# Antibody variants against a Methanothrix nucleotidyl transferase domain

The target was a polymerase nucleotidyl transferase domain-containing protein from Methanothrix, possibly a single domain of it. Its modelled binding site spanned strands and neighbouring helices, with aliphatic, aromatic and charged side chains.

Target sequence: MQFLAEPSWKKRVLGVLLYGSWARGDAGPDSDIDLCLVAPVAEDRAGLWREFVSHLRSEKYDLRIFEILPLYIKMAVIEEGSVLWSRDILELYEYFYPFRREWDDQKHRHTLSAGEVKELISAARRTRAGGGP

Starting antibody Fv: VH: QVQLVQSGAEVKKPGSSVKVSCKASGYNFAIKKTHWVRQAPGQGLEWMGEILAYNGETDYNQRFKGRVTITADESTSTAYMELSSLRSEDTAVYYCARFKGPIVLILDIWGQGTLVTVSS VL: DIVMTQTPLSLSVTPGQPASISCRSSQSLVLPRGFSVLHWYLQKPGQSPQLLIYEASTRFSGVPDRFSGSGSGTDFTLKISRVEAEDVGVYYCMQTLQSPWTFGQGTKLEIK

Predicted structure:
């Protein structure tokens, strides 16, 4: 991920996280590698996505943009993810804090079952497939 | 289960080096930072440094003046801490610990500790 | 380096009585969103440190509710509402605002 140290990338990318089965440690040989790009100030996220993908060596990578994800997916990234790269770990930690607070409020009022969470994640993946480049 | 298991106690002479190992299991070691913290007998805790195994990136407490080297081996899920030019003041229990981040900036899983005794 | 100062360094408490431990940092640990990167650990005799409280006031999973943390900025307090025999050990505050991460000197809690 050496290209992320370059100024144009550091301006637009706050962090890159690994999440999903690889981050949990339960990935199989055919599991996708779920990456999340955190880009709070990016003006052209679709363009940023395409640029980042051009640096990936495998089609097994499933790259998502944090800012366009629904809150429950954002929280899956935050809670189970591992930081592969960040321009500033404190800045990333502080950026995640409002989402943690919003989720705690929603979780209190509307606790979802494991099945409901799985359905929401599946629906979000179908939307992402239709919304990708 | 998630755990960190460290190498056994060592007795070393002043001026020598020690290398303590820390084997991880139950999680993806390569993408979680491993930290090293030591504790001299009857004393408090002192942070030594950290490593991210997949890229080898480290950060060190400058108090050790380049005497500490932290490495990792992804294939064995093992982190290492090497302390050189040992002095009697380096007698301590050395701990490895896992960084939980980014949700919280804390160490959540600790190894059992490795006693290193430096004596003539 | 951020210096962390704990008081008292030693505490002897009758079972069932409250205990209070203070931690002061040499500079503010508050982030712009109003919370502090200050954490509390307990090291029981012969054991590795274990996390009790993170972000000044949030209990870690499995920690009894008799433990509470408070404070902001430079002054923090850990309270135990009713001390039990299993609470014996050394309590450390720790900051993770900047490298090197630093700990307080520790407060040894004993039962009278």
């Amino acid at each position: 991920m050496q290209f992320l140290a370059e100024p144009s990338w550091k301006k637009r990318v706050l962090g890159v996280l690994l999440y999903g089965s690889w981050a949990r440690g339960d990935a199989g040989p055919d599991s996708d590698i779920d990456l999340c790009l955190v880009a709070p100030v990016a003006e052209d996220r679709a363009g940023l996505w395409r640029e980042f993908v051009s640096h990936l060596r495998s089609e097994k990578y499933d790259l998502r943009i944090f800012e366009i994800l629904p809150l429950y997916i954002k929280m899956a990234v935050i809670e189970e993810g591992s930081v592969l790269w960040s321009r500033d770990i404190l800045e990333l930690y502080e950026y995640f804090y409002p989402f943690r607070r919003e989720w705690d409020d929603q979780k209190h009022r509307h606790t979802l079952s494991a099945g409901e969470v799985k359905e929401l994640i599946s629906a979000a993946r179908r939307t992402r497939a239709g919304g990708g480049p | 289960q998630v755990q960190l298991v460290q190498s056994g106690a060592e007795v070393k002479k002043p001026g020598s080096s020690v290398k303590v190992s820390c084997k991880a299991s139950g999680y993806n070691f390569a993408i979680k930072k491993t930290h090293w913290v030591r504790q001299a007998p009857g004393q408090g805790l002192e942070w030594m440094g950290e490593i991210l195994a997949y890229n080898g990136e480290t950060d060190y407490n400058q108090r050790f003046k380049g005497r500490v080297t932290i490495t990792a081996d992804e294939s064995t899920s093992t982190a290492y801490m090497e302390l050189s030019s040992l002095r009697s003041e380096d007698t301590a229990v050395y701990y490895c610990a896992r960084f939980k981040g980014p949700i919280v900036l804390i160490l959540d899983i600790w190894g059992q500790g490795t006693l290193v005794t430096v004596s003539s | 380096d951020i210096v962390m100062t704990q008081t008292p360094l030693s505490l002897s408490v009758t079972p069932g009585q409250p205990a209070s431990i203070s931690c002061r940092s040499s500079q503010s640990l508050v982030l712009p969103r109003g919370f502090s990167v200050l954490h509390w650990y307990l090291q029981k005799p012969g054991q590795s440190p274990q996390l009790l409280i993170y972000e000044a006031s949030t209990r870690f999973s499995g920690v009894p509710d008799r433990f509470s943390g408070s404070g902001s900025g430079t002054d923090f307090t850990l309270k135990i509402s009713r001390v039990e025999a299993e609470d014996v050990g050394v309590y450390y505050c720790m900051q993770t605002l900047q490298s090197p991460w630093t700990f307080g000197q520790g407060t040894k809690l004993e039962i009278k």

Residues were numbered sequentially along each chain. All structures and outcomes came from computed predictions, and no affinity was measured.

## The first loops of VH and VL

The first mutation was VH Ile31Val. The starting design could not be placed reliably on the target, so Ile31 had no assignable contacts. The mutation was evaluated for its effect on binding, and the predicted call was strongly favorable. Val31 nestled against target Leu18, Ser82 and Leu84, suggesting that this largely hydrophobic strand surface suited a branched side chain one carbon smaller. This variant became the working design.

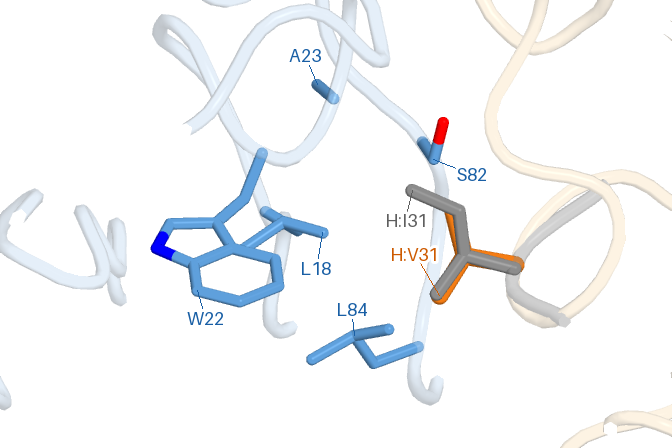
VH Ile31Val, with the old side chain in gray, the new one in orange, and target Leu18, Trp22, Ala23, Ser82 and Leu84 in blue. In every panel, a dashed line is a polar contact in that particular model; some don't hold up in repeat predictions, and the text doesn't count them.

VL Leu31Lys replaced a leucine that lay against target Tyr93. The variant was predicted to bind about the same, and was not kept. Lys31 touched target Leu90 and formed a salt bridge with Glu94. VL Phe35 gained contact with Glu94 and VL Leu97 with Leu90, while VL Val37 left Tyr93. The gains may simply have offset the lost packing on that ring.

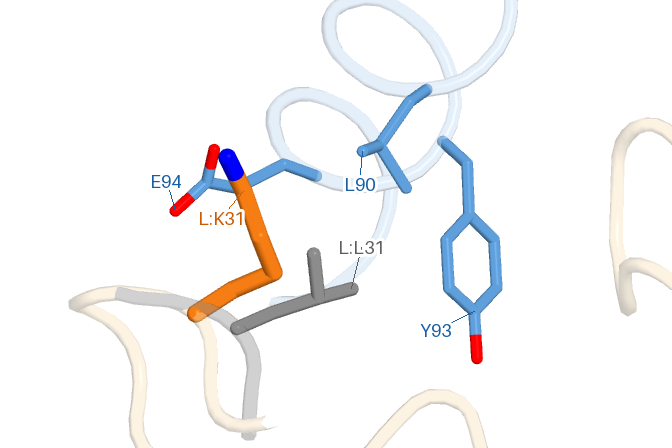
VL Leu31Lys beside target Leu90, Tyr93 and Glu94.

VL Arg33Gly removed an arginine that contacted target Glu94 and Pro98, with hydrogen bonds to Glu94 involving each residue's backbone. Set against the working design, the variant was a weaker predicted binder. Gly33 only grazed Glu94, and VL Val37 lost target Tyr93. Deleting the long side chain probably loosened the loop's hold on this helix.

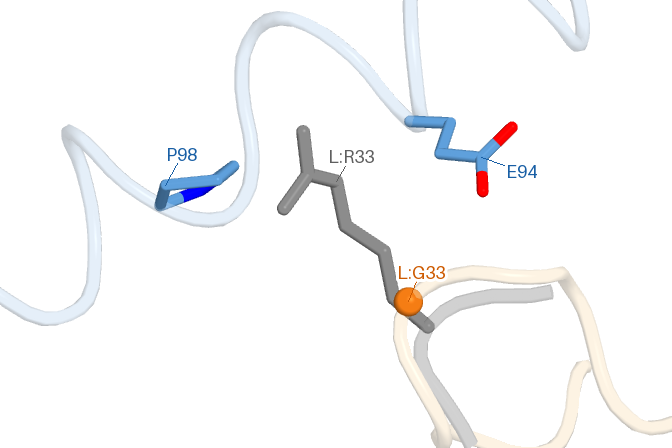
VL Arg33Gly beside target Glu94 and Pro98.

## CDR-H3 and CDR-H1

VH Leu105Met changed a CDR-H3 residue resting on target Tyr93. Incorporating it left predicted affinity essentially unaltered, so leucine stayed. Met105 kept Tyr93 and also reached target Leu90, but the cost of ordering a more flexible side chain may have cancelled that gain.

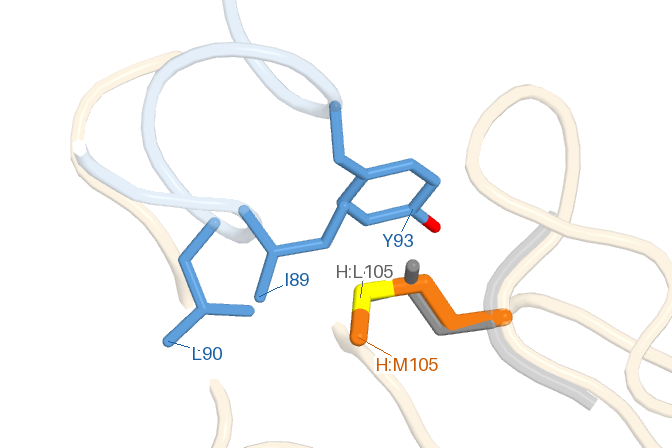
VH Leu105Met with target Ile89, Leu90 and Tyr93.

VH Tyr27Leu replaced a CDR-H1 tyrosine that only brushed target Arg24. Put simply, the mutation made the modelled antibody stick far less tightly. Leu27 had no consistent target contact, although VH Lys32 gained a hydrogen bond to target Ser82. The contacts did not explain so large a drop; the aromatic ring may have supported the loop's shape.

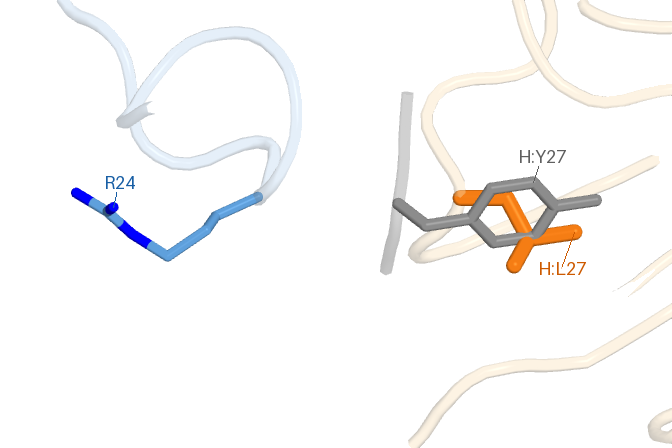
VH Tyr27Leu near target Arg24.

VH Val31His put a polar ring where valine met target Leu18, Ser82 and Leu84. With the working design as the baseline, it sharply lowered predicted affinity. The antibody no longer had a dependable placement, possibly because histidine was too bulky and polar for this patch.

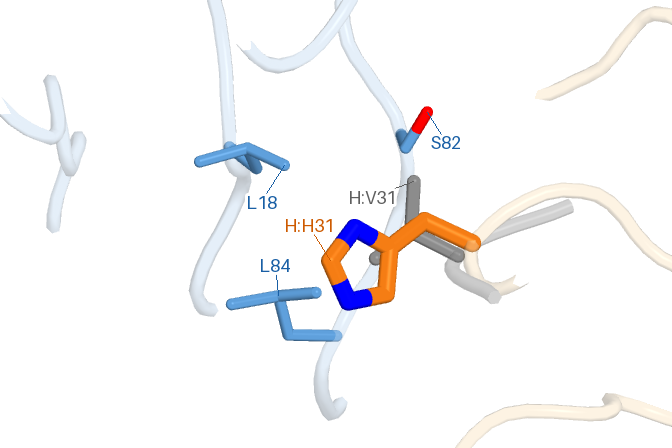
VH Val31His with target Leu18, Ser82 and Leu84.

VH Val31Asn exchanged the same valine, on the same three target residues, for a small amide. Evaluated for its effect on binding, it drew a strongly unfavorable prediction. No reliable binding arrangement emerged. Asparagine is close to valine in size, so its polarity or different branching was the likelier problem.

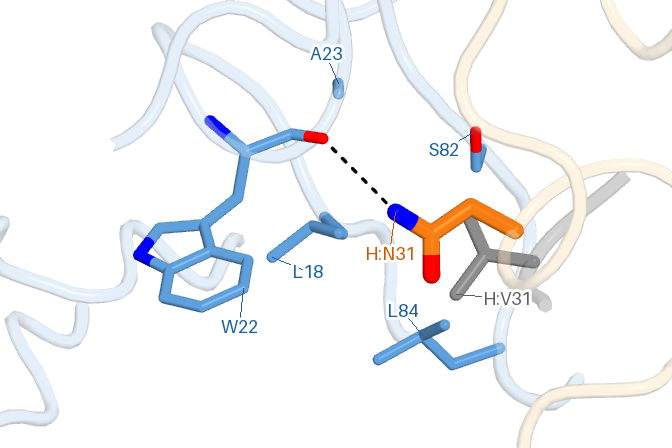
VH Val31Asn with target Leu18, Trp22, Ala23, Ser82 and Leu84.

VH Val31Leu offered another aliphatic side chain at valine's contact with target Leu18, Ser82 and Leu84. This variant was predicted to bind far worse, and its position on the target was uncertain. Hydrophobicity alone was apparently insufficient, since leucine is longer and branches farther from the backbone. Valine stayed.

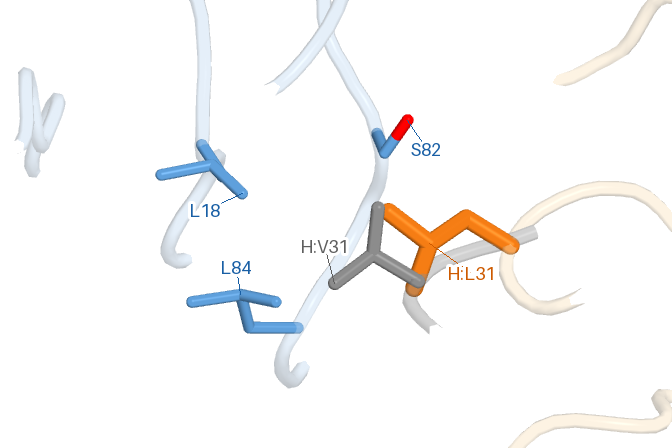
VH Val31Leu with target Leu18, Ser82 and Leu84.

## The helix around target Tyr93

VH Leu105Tyr introduced an aromatic ring where leucine leaned on target Tyr93. Compared with the working design, the variant was computed to be a weaker binder. Yet Tyr105 touched target Ile89, Leu90 and Tyr93 and hydrogen-bonded to the Ile89 backbone, while VL Phe35 gained target Glu94. These added contacts did not account for the decline, though fitting the rigid ring may have carried a cost.

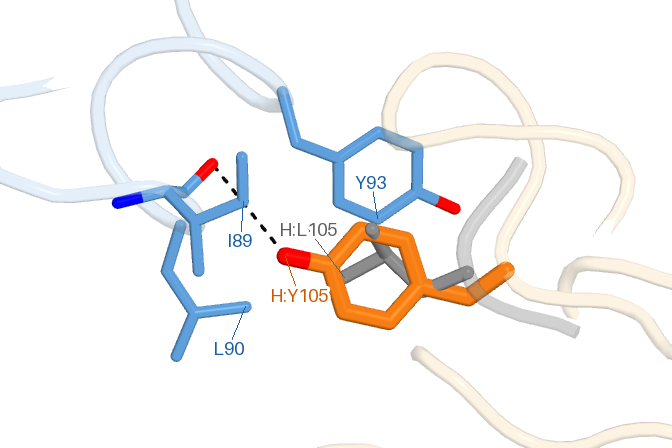
VH Leu105Tyr with target Ile89, Leu90 and Tyr93.

VL Val37Ile lengthened a CDR-L1 side chain that touched target Tyr93. Incorporating it made no appreciable difference to expected affinity, and it was not retained. Ile37 met the same tyrosine, so the extra carbon seemed tolerated without adding anything useful.

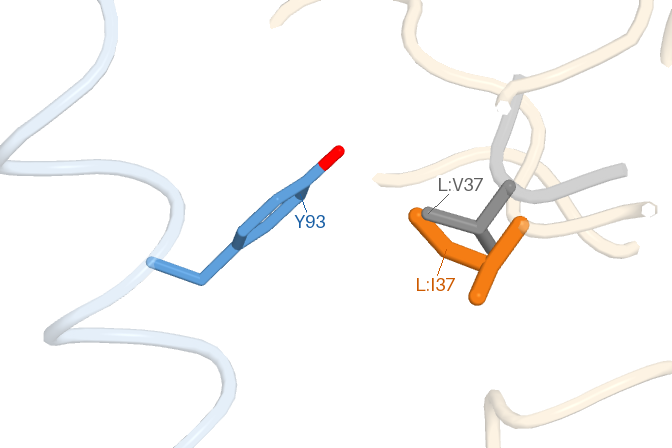
VL Val37Ile beside target Tyr93.

VL Phe35Val replaced a CDR-L1 ring that sat against target Tyr97. In short, the mutation was predicted to make the antibody stick much more tightly. Val35 contacted both Tyr93 and Tyr97 of the target, and VL Leu31 and Leu97 each reached target Leu90. The smaller side chain plausibly let VL settle more closely along the helix. The mutation joined VH Ile31Val in the working design.

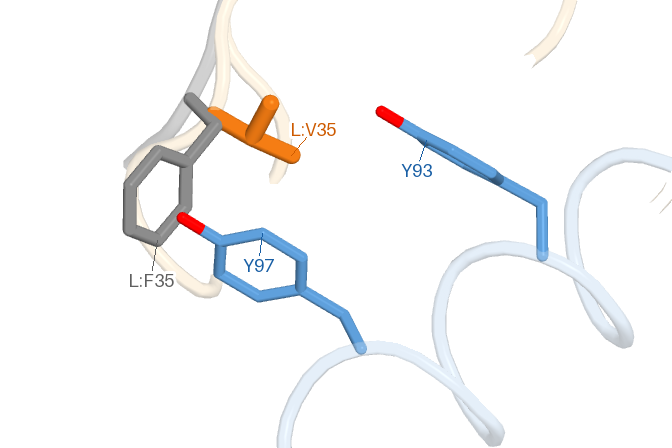
VL Phe35Val beside target Tyr93 and Tyr97.

## The target's strands and adjoining helices

VH Pro102Asn changed a CDR-H3 proline lodged against target Val83 and Phe96. Relative to the updated working design, it lowered predicted affinity. Asn102 kept both contacts, but VL Leu31 and Leu97 lost target Leu90. A flexible polar residue probably suited this hydrophobic spot less well than proline's compact ring, which also constrains the backbone.

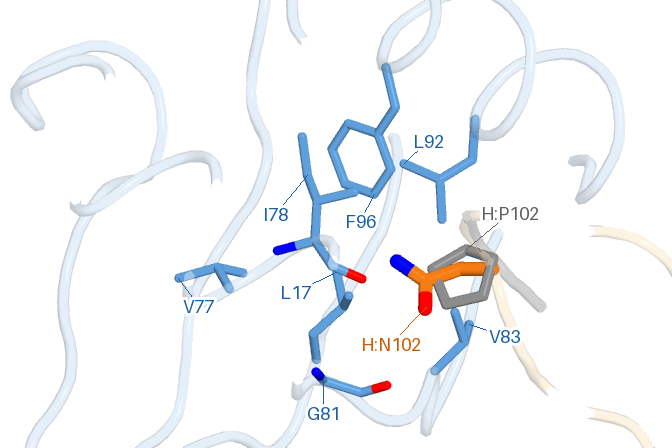
VH Pro102Asn amid target residues including Val83, Leu92 and Phe96.

VH Val31Met placed an unbranched side chain where valine touched target Leu18, Ser82 and Leu84. The computed verdict on binding was strongly unfavorable. Met31 retained those partners and VH Pro102 gained target Leu92, but VH Tyr54 lost its hydrogen bond to the target's Leu84 backbone. The longer side chain may have crowded the patch and displaced CDR-H2.

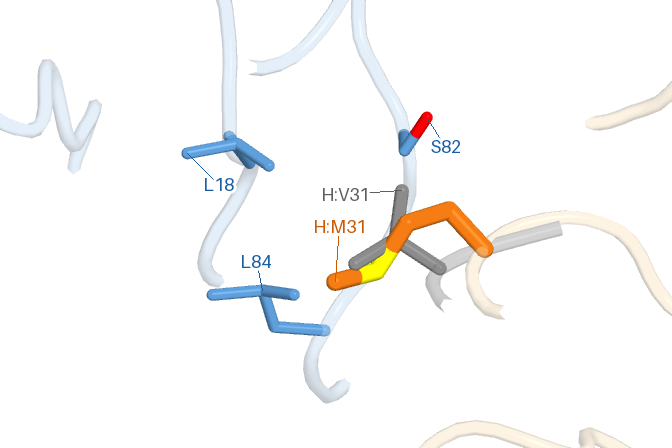
VH Val31Met with target Leu18, Ser82 and Leu84.

VL Val37Leu altered a valine that by now only skimmed target Tyr93. The variant was expected to bind about as well as before, and was set aside. Leu37 made fuller contact with Tyr93, while VL Leu31 and Leu97 lost target Leu90, apparently an even trade.

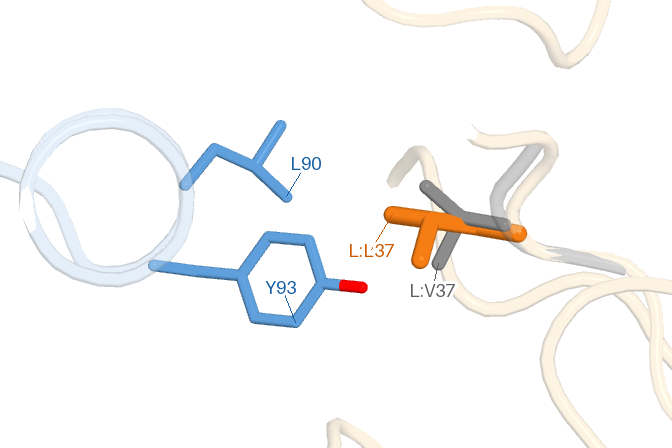
VL Val37Leu near target Leu90 and Tyr93.

VH Ile103Gly replaced a CDR-H3 residue that lay against target Ile78 and Glu79 and hydrogen-bonded through its backbone to target Arg100. Set against the working design, the variant was a stronger predicted binder. Gly103 gave up the packing but kept the hydrogen bond, and VH Pro102 gained target Leu92. Less bulk or greater backbone freedom may have helped the loop seat itself. The mutation was carried forward.

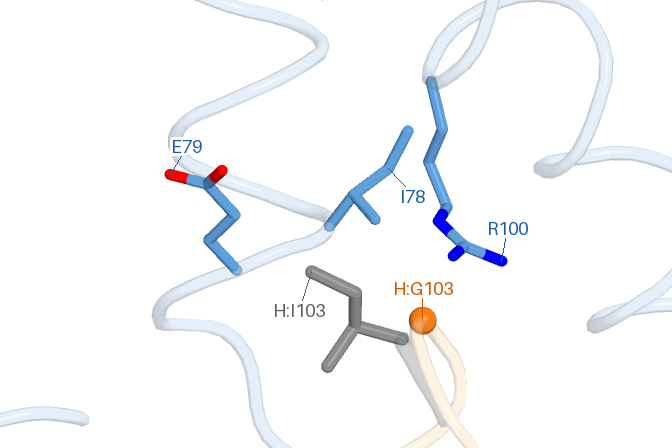
VH Ile103Gly with target Ile78, Glu79 and Arg100.

VH Pro102Tyr replaced the proline, now touching target Val83, Leu92 and Phe96. With the new working design as the baseline, it lowered modelled affinity. Tyr102 kept Val83 and reached target Ile89, but lost Leu92 and Phe96. VL Leu31 also lost target Leu90, while the VH Val31 backbone gained a hydrogen bond to target Ser82. Tyrosine probably could not reproduce proline's compact fit, and proline stayed.

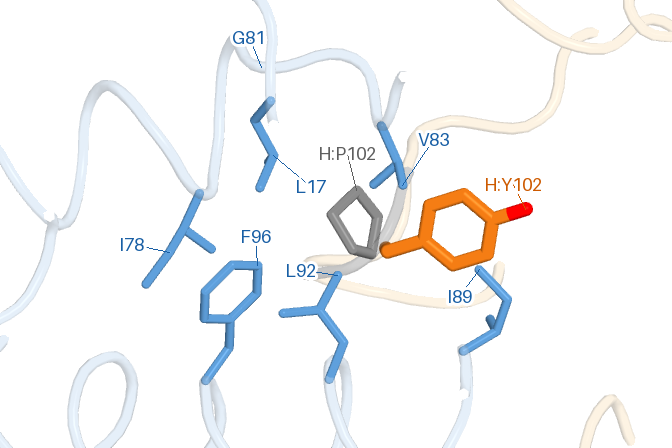
VH Pro102Tyr amid target residues including Val83, Ile89, Leu92 and Phe96.

## The whole interface

The best design combined VH Ile31Val, VH Ile103Gly and VL Phe35Val. It was predicted to bind far better than the start, with a confidently modelled interface.

Final sequence: VH: QVQLVQSGAEVKKPGSSVKVSCKASGYNFAVKKTHWVRQAPGQGLEWMGEILAYNGETDYNQRFKGRVTITADESTSTAYMELSSLRSEDTAVYYCARFKGPGVLILDIWGQGTLVTVSS VL: DIVMTQTPLSLSVTPGQPASISCRSSQSLVLPRGVSVLHWYLQKPGQSPQLLIYEASTRFSGVPDRFSGSGSGTDFTLKISRVEAEDVGVYYCMQTLQSPWTFGQGTKLEIK

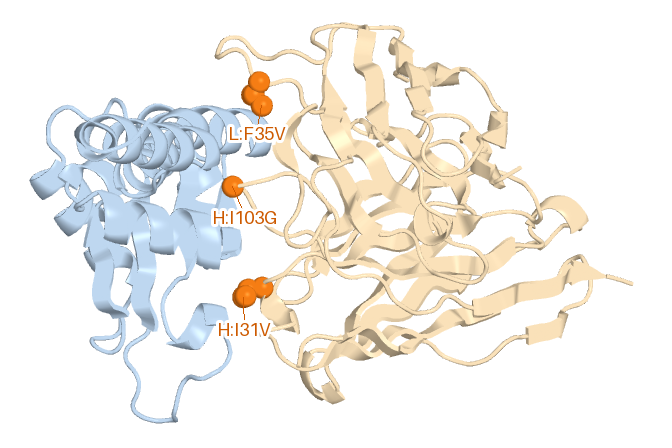
The final complex, with the target in pale blue, the antibody in pale orange and side chains that differ from the start as orange spheres.

On the VH side, the predictions favored compact nonpolar residues: Val31 against target Leu18, Ser82 and Leu84, and Pro102 against target Val83, Leu92 and Phe96. Hydrogen bonds surrounded these contacts, from VH Asn28 and Tyr54 to the backbones of target Trp22 and Leu84, respectively, and from the VH Gly103 backbone to target Arg100.

Along the target helix bearing Leu90, Tyr93 and Tyr97, they favored aliphatic packing from VL Val35, supported by VL Leu31, VL Leu97 and VH Leu105. VL Arg33 engaged target Glu94 and Pro98, while VL Glu55, never varied, made a hydrogen bond to target Tyr93 and a salt bridge with Arg100. VL position 37 accepted valine, isoleucine or leucine.

The predictions argued against larger or polar residues at VH 31, asparagine or tyrosine at VH 102, aromatic rings at VH 105 and VL 35, and trimming VH Tyr27 or VL Arg33. Overall, they favored a close fit by modest side chains over added bulk, even where that bulk brought extra contacts.